# Tuning a nanobody against a DivIVA domain-containing protein

The target, a DivIVA domain-containing protein from Mycobacteriaceae: MDRRRIGDGRSAARTRSVRLRSQSMSEPSGGLTADAVRSATFSKPPLGKRGYDPKSVRDFLALTARRLEGRGHLCAADVRSIRFPKPPLGRRGYHDGEVDEYMVTVAAAIAALDGQ

The starting nanobody: QVQLVESGGGLVQPGGSLRLSCAASGFTLSDYAMGWFRQDPGKEREFVAALVSSIGYTAYADSVKGRFTISRDNAKNTLYLQMNNPKPEDTAVYYCAREDLPPTSVDADDYVYWGQGTQVTVSS

Here is the predicted structure of the unmutated complex.
Amino acid sequence: MDRRRIGDGRSAARTRSVRLRSQSMSEPSGGLTADAVRSATFSKPPLGKRGYDPKSVRDFLALTARRLEGRGHLCAADVRSIRFPKPPLGRRGYHDGEVDEYMVTVAAAIAALDGQ
Amino acid sequence: QVQLVESGGGLVQPGGSLRLSCAASGFTLSDYAMGWFRQDPGKEREFVAALVSSIGYTAYADSVKGRFTISRDNAKNTLYLQMNNPKPEDTAVYYCAREDLPPTSVDADDYVYWGQGTQVTVSS
Repeated sequence: MDRRRIGDGRSAARTRSVRLRSQSMSEPSGGLTADAVRSATFSKPPLGKRGYDPKSVRDFLALTARRLEGRGHLCAADVRSIRFPKPPLGRRGYHDGEVDEYMVTVAAAIAALDGQ
Repeated sequence: QVQLVESGGGLVQPGGSLRLSCAASGFTLSDYAMGWFRQDPGKEREFVAALVSSIGYTAYADSVKGRFTISRDNAKNTLYLQMNNPKPEDTAVYYCAREDLPPTSVDADDYVYWGQGTQVTVSS
């Protein structure tokens, strides 16, 4: 599956404070990590279906990753209410079922953070 | 080249309202995470609000929730901050900012492009 526009490890120096400062081992309960979320991949949808817009899914996963790092304001209600638009006409995006399933995992992880 | 120009600041009375604008040029506003920050003299910039247009996500600092609303007008490529019921504590220079990476930081250090700021003074 295609990678995000900018590959891992190519972050500008400015973003170093976001990704690097996690040299401590602070992981959320349940095992979902910011790195796992950033590297999540999804199949294309079945023929005849357009799925979800990849940029929108990636943007939301970036919100999730930052919340898992202890930053940002994303809460479980946001995860439950998110609705992803379809990709541009003529394109197939991410498999909507796979994304939906992953959002269940994300919601549980974020809810655990909300409770603390 | 990316430019952000804030306007709409000024004096407002407690309980009144004010709308700040941030005109963006050199990029399409809806492709990026945008934020509003504010700064008192001698203090670090403080997060106020953020918008991720691609997914309709907004975030607010606890101190402004329920009173301020971030929005945009894509046709004008302009970001807004509607400030209702301002308090003297909201007095600050307000800055519009754009994040260069995939969206959603409340951390000012992640924002790359900044406007020059617009002063908001809430009378006491």

The site centers on a helical stretch of the target, where charged Lys55, Asp59 and Arg66 lie alongside Ser56 and the hydrophobic Phe60 and Leu63. It extends across a loop carrying Arg71, His73 and Leu74 to Asp78 and Ile82. The nanobody meets this surface mainly through its CDR2 and CDR3 loops, and its residues are numbered sequentially rather than by an antibody scheme.

Nothing here is measured: the structures are predictions, and each outcome is inferred from a computed assessment of the interface. Every design makes its substitutions in the current lead, which is the starting nanobody until a design outperforms it.

1. Ile55Thr changes a CDR2 residue that rests against target Ser56, Asp59, Phe60 and Ile82. The design underperforms in silico and is set aside. It yields no reliable pose, so its contacts are unknown. Threonine is branched like isoleucine but smaller and more polar, and probably covers this partly hydrophobic patch less well.

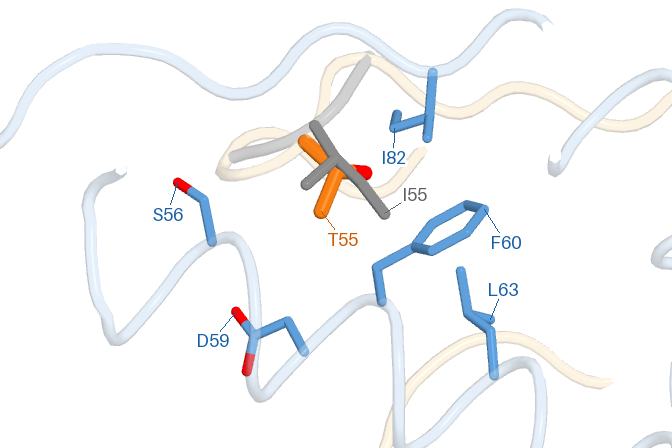
Ile55Thr, with the old side chain in gray, the new one in orange, and target Ser56, Asp59, Phe60, Leu63 and Ile82 in blue. These views use one predicted model apiece and draw its polar contacts as dashes; some don't hold up in repeat predictions, and the text doesn't count them.

2. Ile55Thr/Asp107Asn combines the same substitution with removal of a charge in CDR3, where Asp107 grazes target Arg71. Predicted binding is weaker than for the starting nanobody, and the placement is again uncertain. Ile55Thr could account for the loss alone, so we learn only that Asn107 does not rescue it.

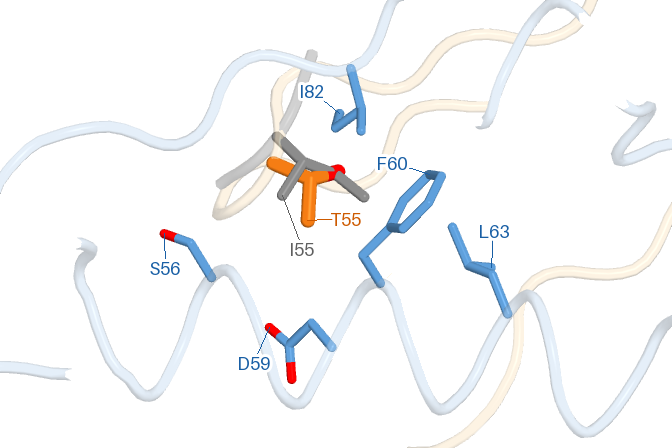
The Ile55Thr substitution of this pair, beside target Ser56, Phe60 and Ile82.

3. Ser54Leu replaces a CDR2 serine that makes a backbone hydrogen bond to target Ser56 and also hydrogen bonds to target Asp59. This design underperforms in silico, leaving the current lead unchanged. No dependable pose emerges, but a plausible reading is that leucine is too bulky for a position so close to the polar side of the target helix.

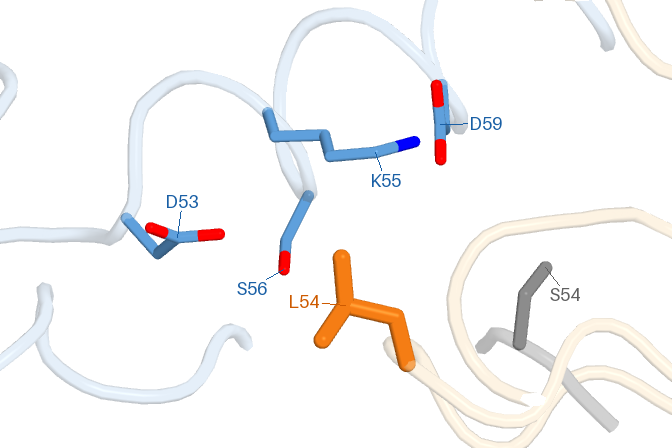
Ser54Leu near target Asp53, Lys55, Ser56 and Asp59.

4. Leu101Arg/Asp107Glu alters CDR3, where Leu101 has no consistent target contact and Asp107 only brushes target Arg71. Predicted binding is stronger, and this becomes the current lead. Arg101 forms a salt bridge with target Asp59 and lies against target Lys55 despite their like charges, while Glu107 still just skims target Arg71. The new salt bridge is an appealing explanation, although neither substitution is tested alone.

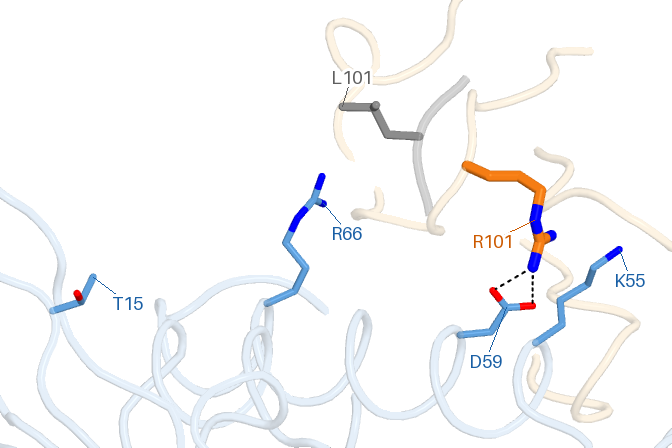
Leu101Arg with target Lys55, Asp59 and Arg66.

5. Ser105Thr adds a methyl group to a CDR3 residue that leans on target Arg66. The design outperforms the current lead in silico and replaces it. Thr105 makes only light contact with target Leu63, but the binder's Pro103 now settles against that leucine, and its Asp110 loses a salt bridge to target Arg71. The branched side chain may nudge the loop toward better hydrophobic packing, which would outweigh the lost charge pair.

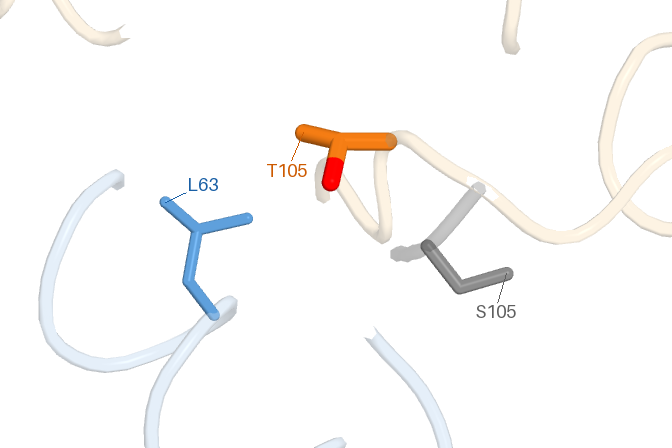
Ser105Thr beside target Leu63, with the old binder laid onto the new pose.

6. Met34Leu/Glu107Ser changes a CDR1 methionine with no persistent target contact and a CDR3 glutamate that now rests on target Arg71. Predicted binding weakens, and neither substitution is kept. Ser107 scarcely reaches that arginine. The binder's Pro103 also leaves target Leu63, while its Asp110 regains the bridge to target Arg71. CDR3 may have slipped back toward its earlier arrangement, though either substitution could be responsible.

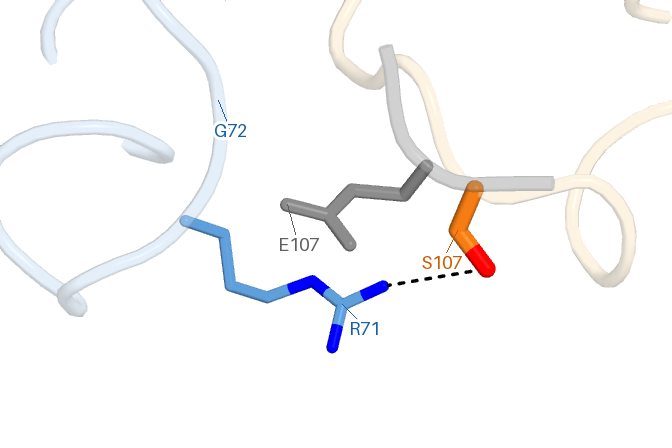
Glu107Ser next to target Arg71 and Gly72.

7. Val106Leu lengthens a CDR3 side chain that sits against target Gly72 and His73. The design underperforms in silico and is dropped. Leu106 keeps only a glancing contact with the histidine, and the binder again exchanges Pro103's packing on target Leu63 for Asp110's bridge to target Arg71. The longer side chain probably fits poorly against the target loop and displaces its own neighbors.

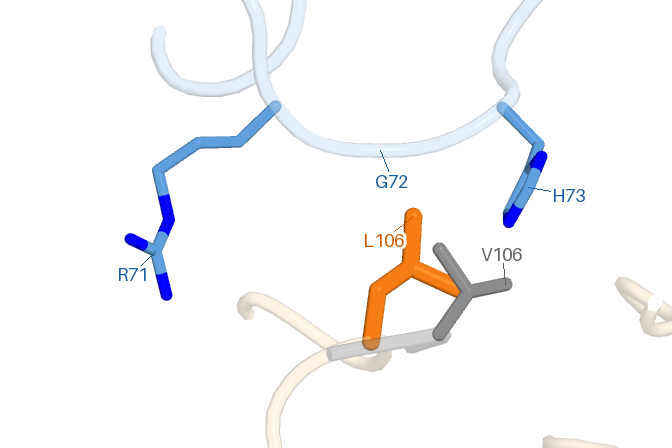
Val106Leu alongside target Arg71, Gly72 and His73.

8. Thr104Asp/Thr105Tyr replaces adjacent CDR3 threonines, the first lying against target Arg66 and the second grazing target Leu63. Predicted binding is much weaker, so both threonines stay. The new contacts look attractive: Asp104 forms a salt bridge with target Arg66, and Tyr105 packs against the same arginine. However, the binder's Pro103 loses its contact with target Leu63. The added charge, the added bulk or both may disturb how the loop sits.

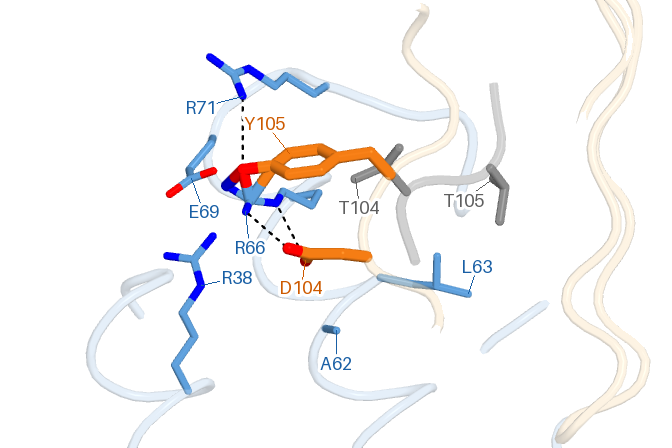
Thr104Asp/Thr105Tyr among target Ala62, Leu63, Arg66, Glu69 and Arg71.

9. Ser53Asn/Val106Ala changes a CDR2 serine with no stable target contact and trims the valine that meets target Gly72 and His73. The pair outperforms the current lead in silico, and both substitutions carry forward. Asn53 finds no steady partner and Ala106 only brushes target His73, while the binder's Arg101 resumes packing against target Lys55. These contacts do not clearly explain the gain. A preference for less bulk at 106 would fit the leucine result, but Asn53 may contribute too.

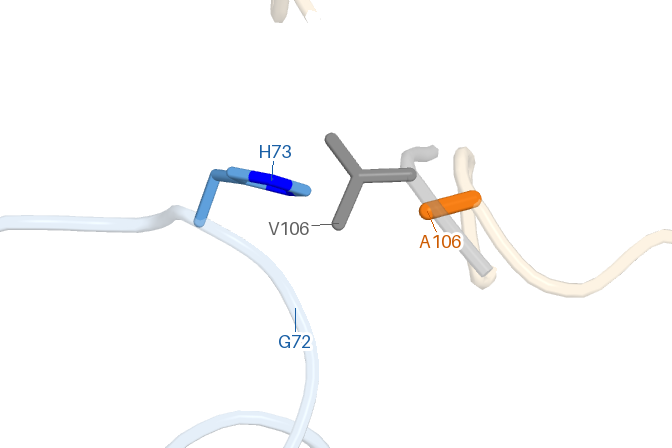
Val106Ala beside target Gly72 and His73.

10. Val52Thr swaps a methyl group for a hydroxyl on a CDR2 residue in contact with target Leu63. Predicted binding is far weaker, and valine is retained. The variant cannot be placed with confidence. Because the two side chains have nearly the same shape, polarity is the likely problem: a hydroxyl pressed against leucine gives up water without gaining a hydrogen bond partner.

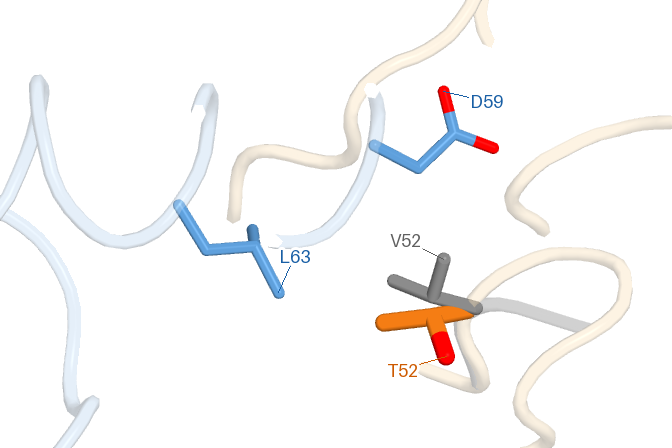
Val52Thr near target Asp59 and Leu63, with the variant laid onto the earlier design's pose.

11. Thr104Asp, now on its own, changes the CDR3 threonine that rests on target Arg66. The design underperforms by a wide margin in silico and is discarded. Asp104 keeps that packing and adds a salt bridge, but the binder's Arg101 loses its packing on target Lys55, and its Glu107 loses a bridge that the current lead makes to target Arg71. Aspartate is thus harmful even without Tyr105. Stripping water from its charge and rearranging the loop may cost more than the new pairing returns.

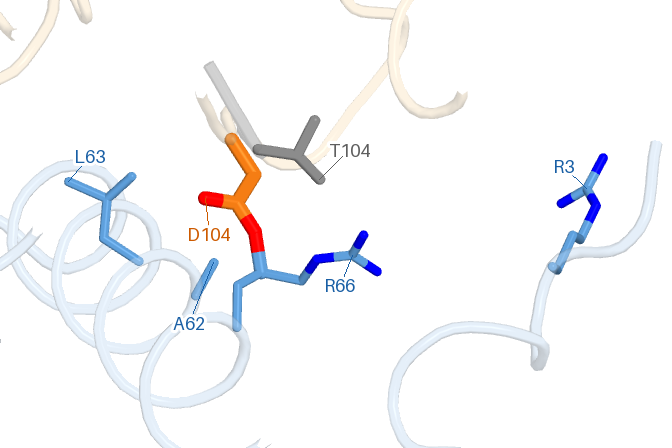
Thr104Asp with target Ala62, Leu63 and Arg66.

12. Tyr57Thr removes an aromatic ring from CDR2. The tyrosine lies across target Leu63, Leu74 and Asp78 and hydrogen bonds to the backbone of that Leu74. Predicted binding is much weaker, so the current lead stands. There is no trustworthy pose to inspect, but threonine is probably too short either to cover the leucines or to bring its hydroxyl to the target backbone.

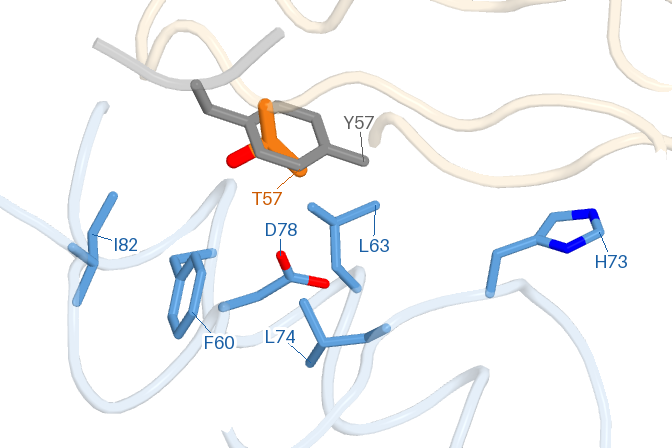
Tyr57Thr among target Phe60, Leu63, Leu74 and Asp78.

13. Tyr57Arg/Tyr111Gly replaces that same tyrosine, along with a CDR3 tyrosine that has no regular target contact. In silico the design underperforms heavily, gives no reliable pose and is not kept. Arginine has length, but it would put a charge where the ring covered target leucines. Glycine at 111 could also loosen CDR3, so the loss cannot be assigned to one substitution.

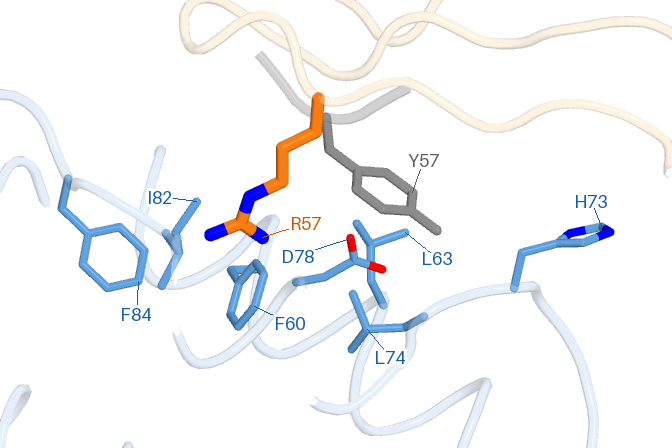
Tyr57Arg near target Leu63, Leu74 and Asp78, with the variant overlaid on the earlier design's pose.

14. Asp110Leu makes a CDR3 position hydrophobic at a point when its aspartate has no steady contact with the target. Predicted binding is weaker, and the aspartate stays. Leu110 merely grazes target Arg66, which does not explain the result. Perhaps a negative charge is useful near the target's arginines even without a fixed partner.

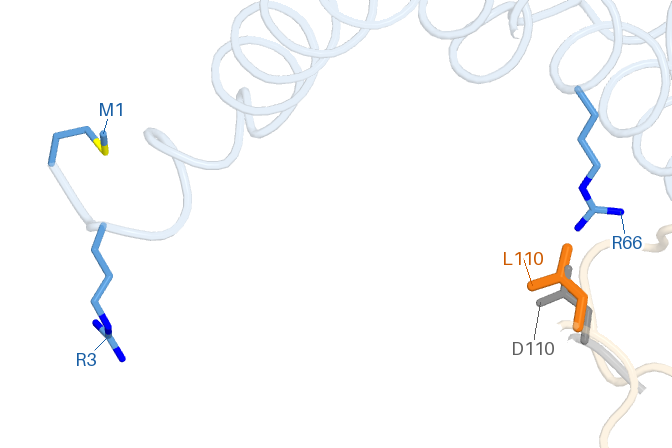
Asp110Leu with target Met1, Arg3 and Arg66.

15. Ser54Pro changes the CDR2 serine that hydrogen bonds to target Ser56 and Asp59. Predicted binding is much stronger, making this the current lead. Pro54 gives up those bonds and only lightly touches target Ser56 and Pro85, so direct contacts do not account for the gain. Proline restricts the backbone and may hold CDR2 in a shape that suits the site. Leucine, tried here earlier, adds bulk without that restraint.

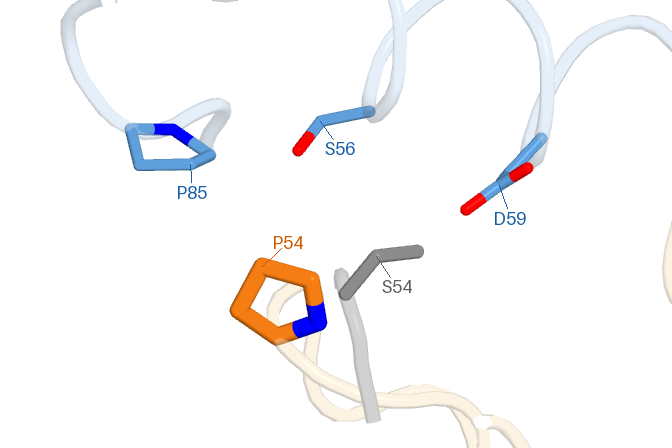
Ser54Pro beside target Ser56, Asp59 and Pro85.

16. Ile55Tyr/Arg101Leu involves both loops. Ile55 sits against target Ser56, Phe60 and Ile82, while Arg101 contacts target Lys55 and forms a salt bridge with target Asp59. The design greatly underperforms in silico and is set aside, with its pose unresolved. Tyrosine may be too large for the patch, and leucine cannot form the salt bridge, but their effects cannot be separated here.

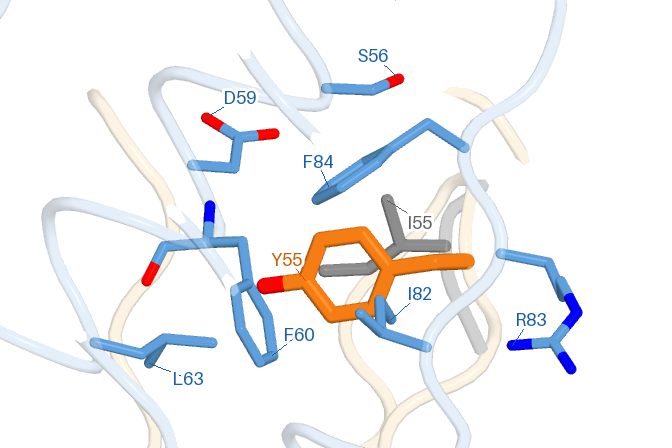
Ile55Tyr near target Ser56, Phe60, Ile82 and Phe84, with the variant laid onto the earlier design's pose.

17. Tyr57Arg/Pro103Glu introduces charges at positions that both touch target Leu63. Tyr57 also meets target Leu74 and Asp78, and Pro103 meets target Asp59. Predicted binding is far weaker, and neither substitution survives. Without a dependable pose the cause is uncertain. Both changes remove nonpolar cover from target Leu63, and Glu103 could also be repelled by target Asp59.

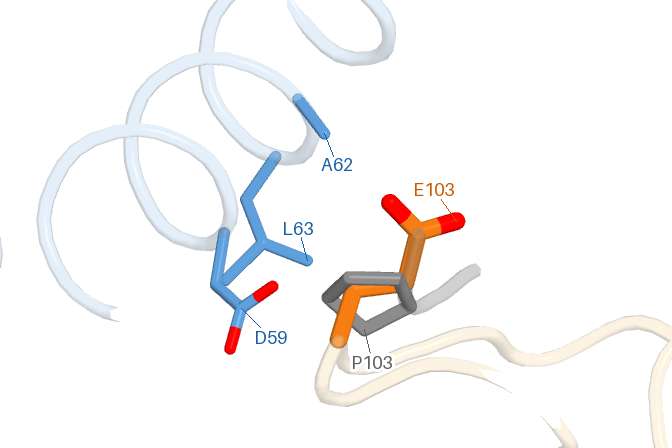
Pro103Glu beside target Asp59, Ala62 and Leu63, with the variant overlaid on the earlier design's pose.

18. Ile55Arg puts a long, charged side chain in place of the isoleucine contacting target Ser56, Phe60 and Ile82. The design underperforms sharply in silico, and the current lead is retained. No convincing placement is found. Taken with the threonine result and the design containing Tyr55, this suggests that the patch prefers a medium-sized, nonpolar side chain.

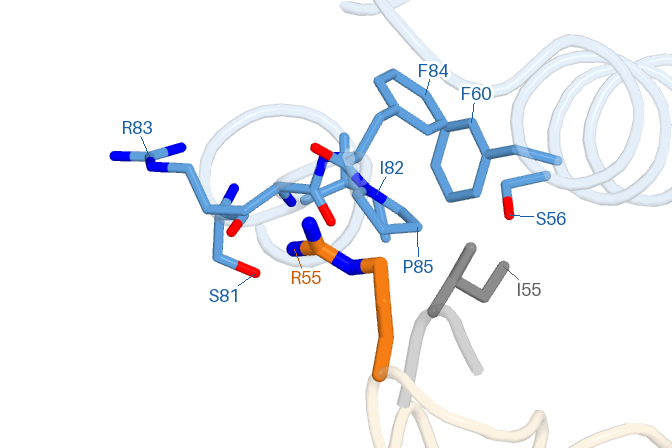
Ile55Arg near target Ser56, Phe60, Ile82 and Arg83, with the variant laid onto the earlier design's pose.

The best design overall is design 15, which carries Ser53Asn/Ser54Pro/Leu101Arg/Ser105Thr/Val106Ala/Asp107Glu. Its predicted binding is much stronger than that of the starting nanobody, and its interface is modelled with confidence.

Its sequence: QVQLVESGGGLVQPGGSLRLSCAASGFTLSDYAMGWFRQDPGKEREFVAALVNPIGYTAYADSVKGRFTISRDNAKNTLYLQMNNPKPEDTAVYYCAREDRPPTTAEADDYVYWGQGTQVTVSS

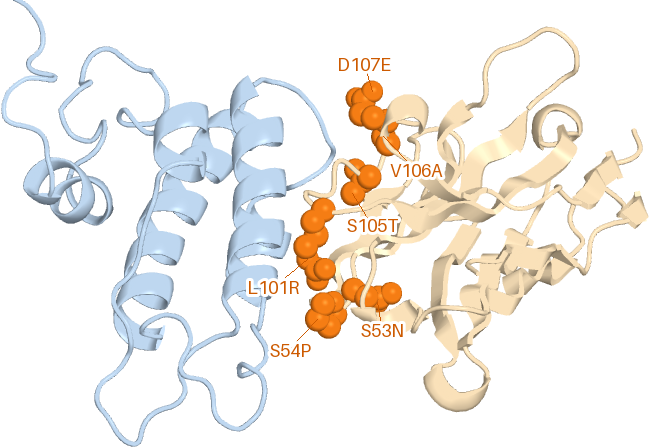
The whole final complex, with the target in pale blue, the binder in pale orange and the side chains that differ from the start as orange spheres.

The predictions favor a binder that covers the target's hydrophobic residues with well-fitted side chains. In CDR2, that means Val52 by target Leu63, Ile55 against target Phe60 and Ile82, and Tyr57 spanning target Leu63 and Leu74 while hydrogen bonding to the target backbone. The binder's Pro103 adds cover on target Leu63, and framework Phe47 and Ala59, neither of which is varied, rest against target His73.

Around that core, the favored design pairs a positive Arg101 with target Asp59 and a negative Glu107 with target Arg66, which also contacts the binder's neutral Thr104. The predictions prefer proline at 54 and threonine at 105, probably for loop shape, and are consistent with a small residue at 106. They disfavor polar replacements at 52 and 55, loss of the ring at 57, leucine at 54, 106 or 110, and aspartate at 104, even though it forms a salt bridge.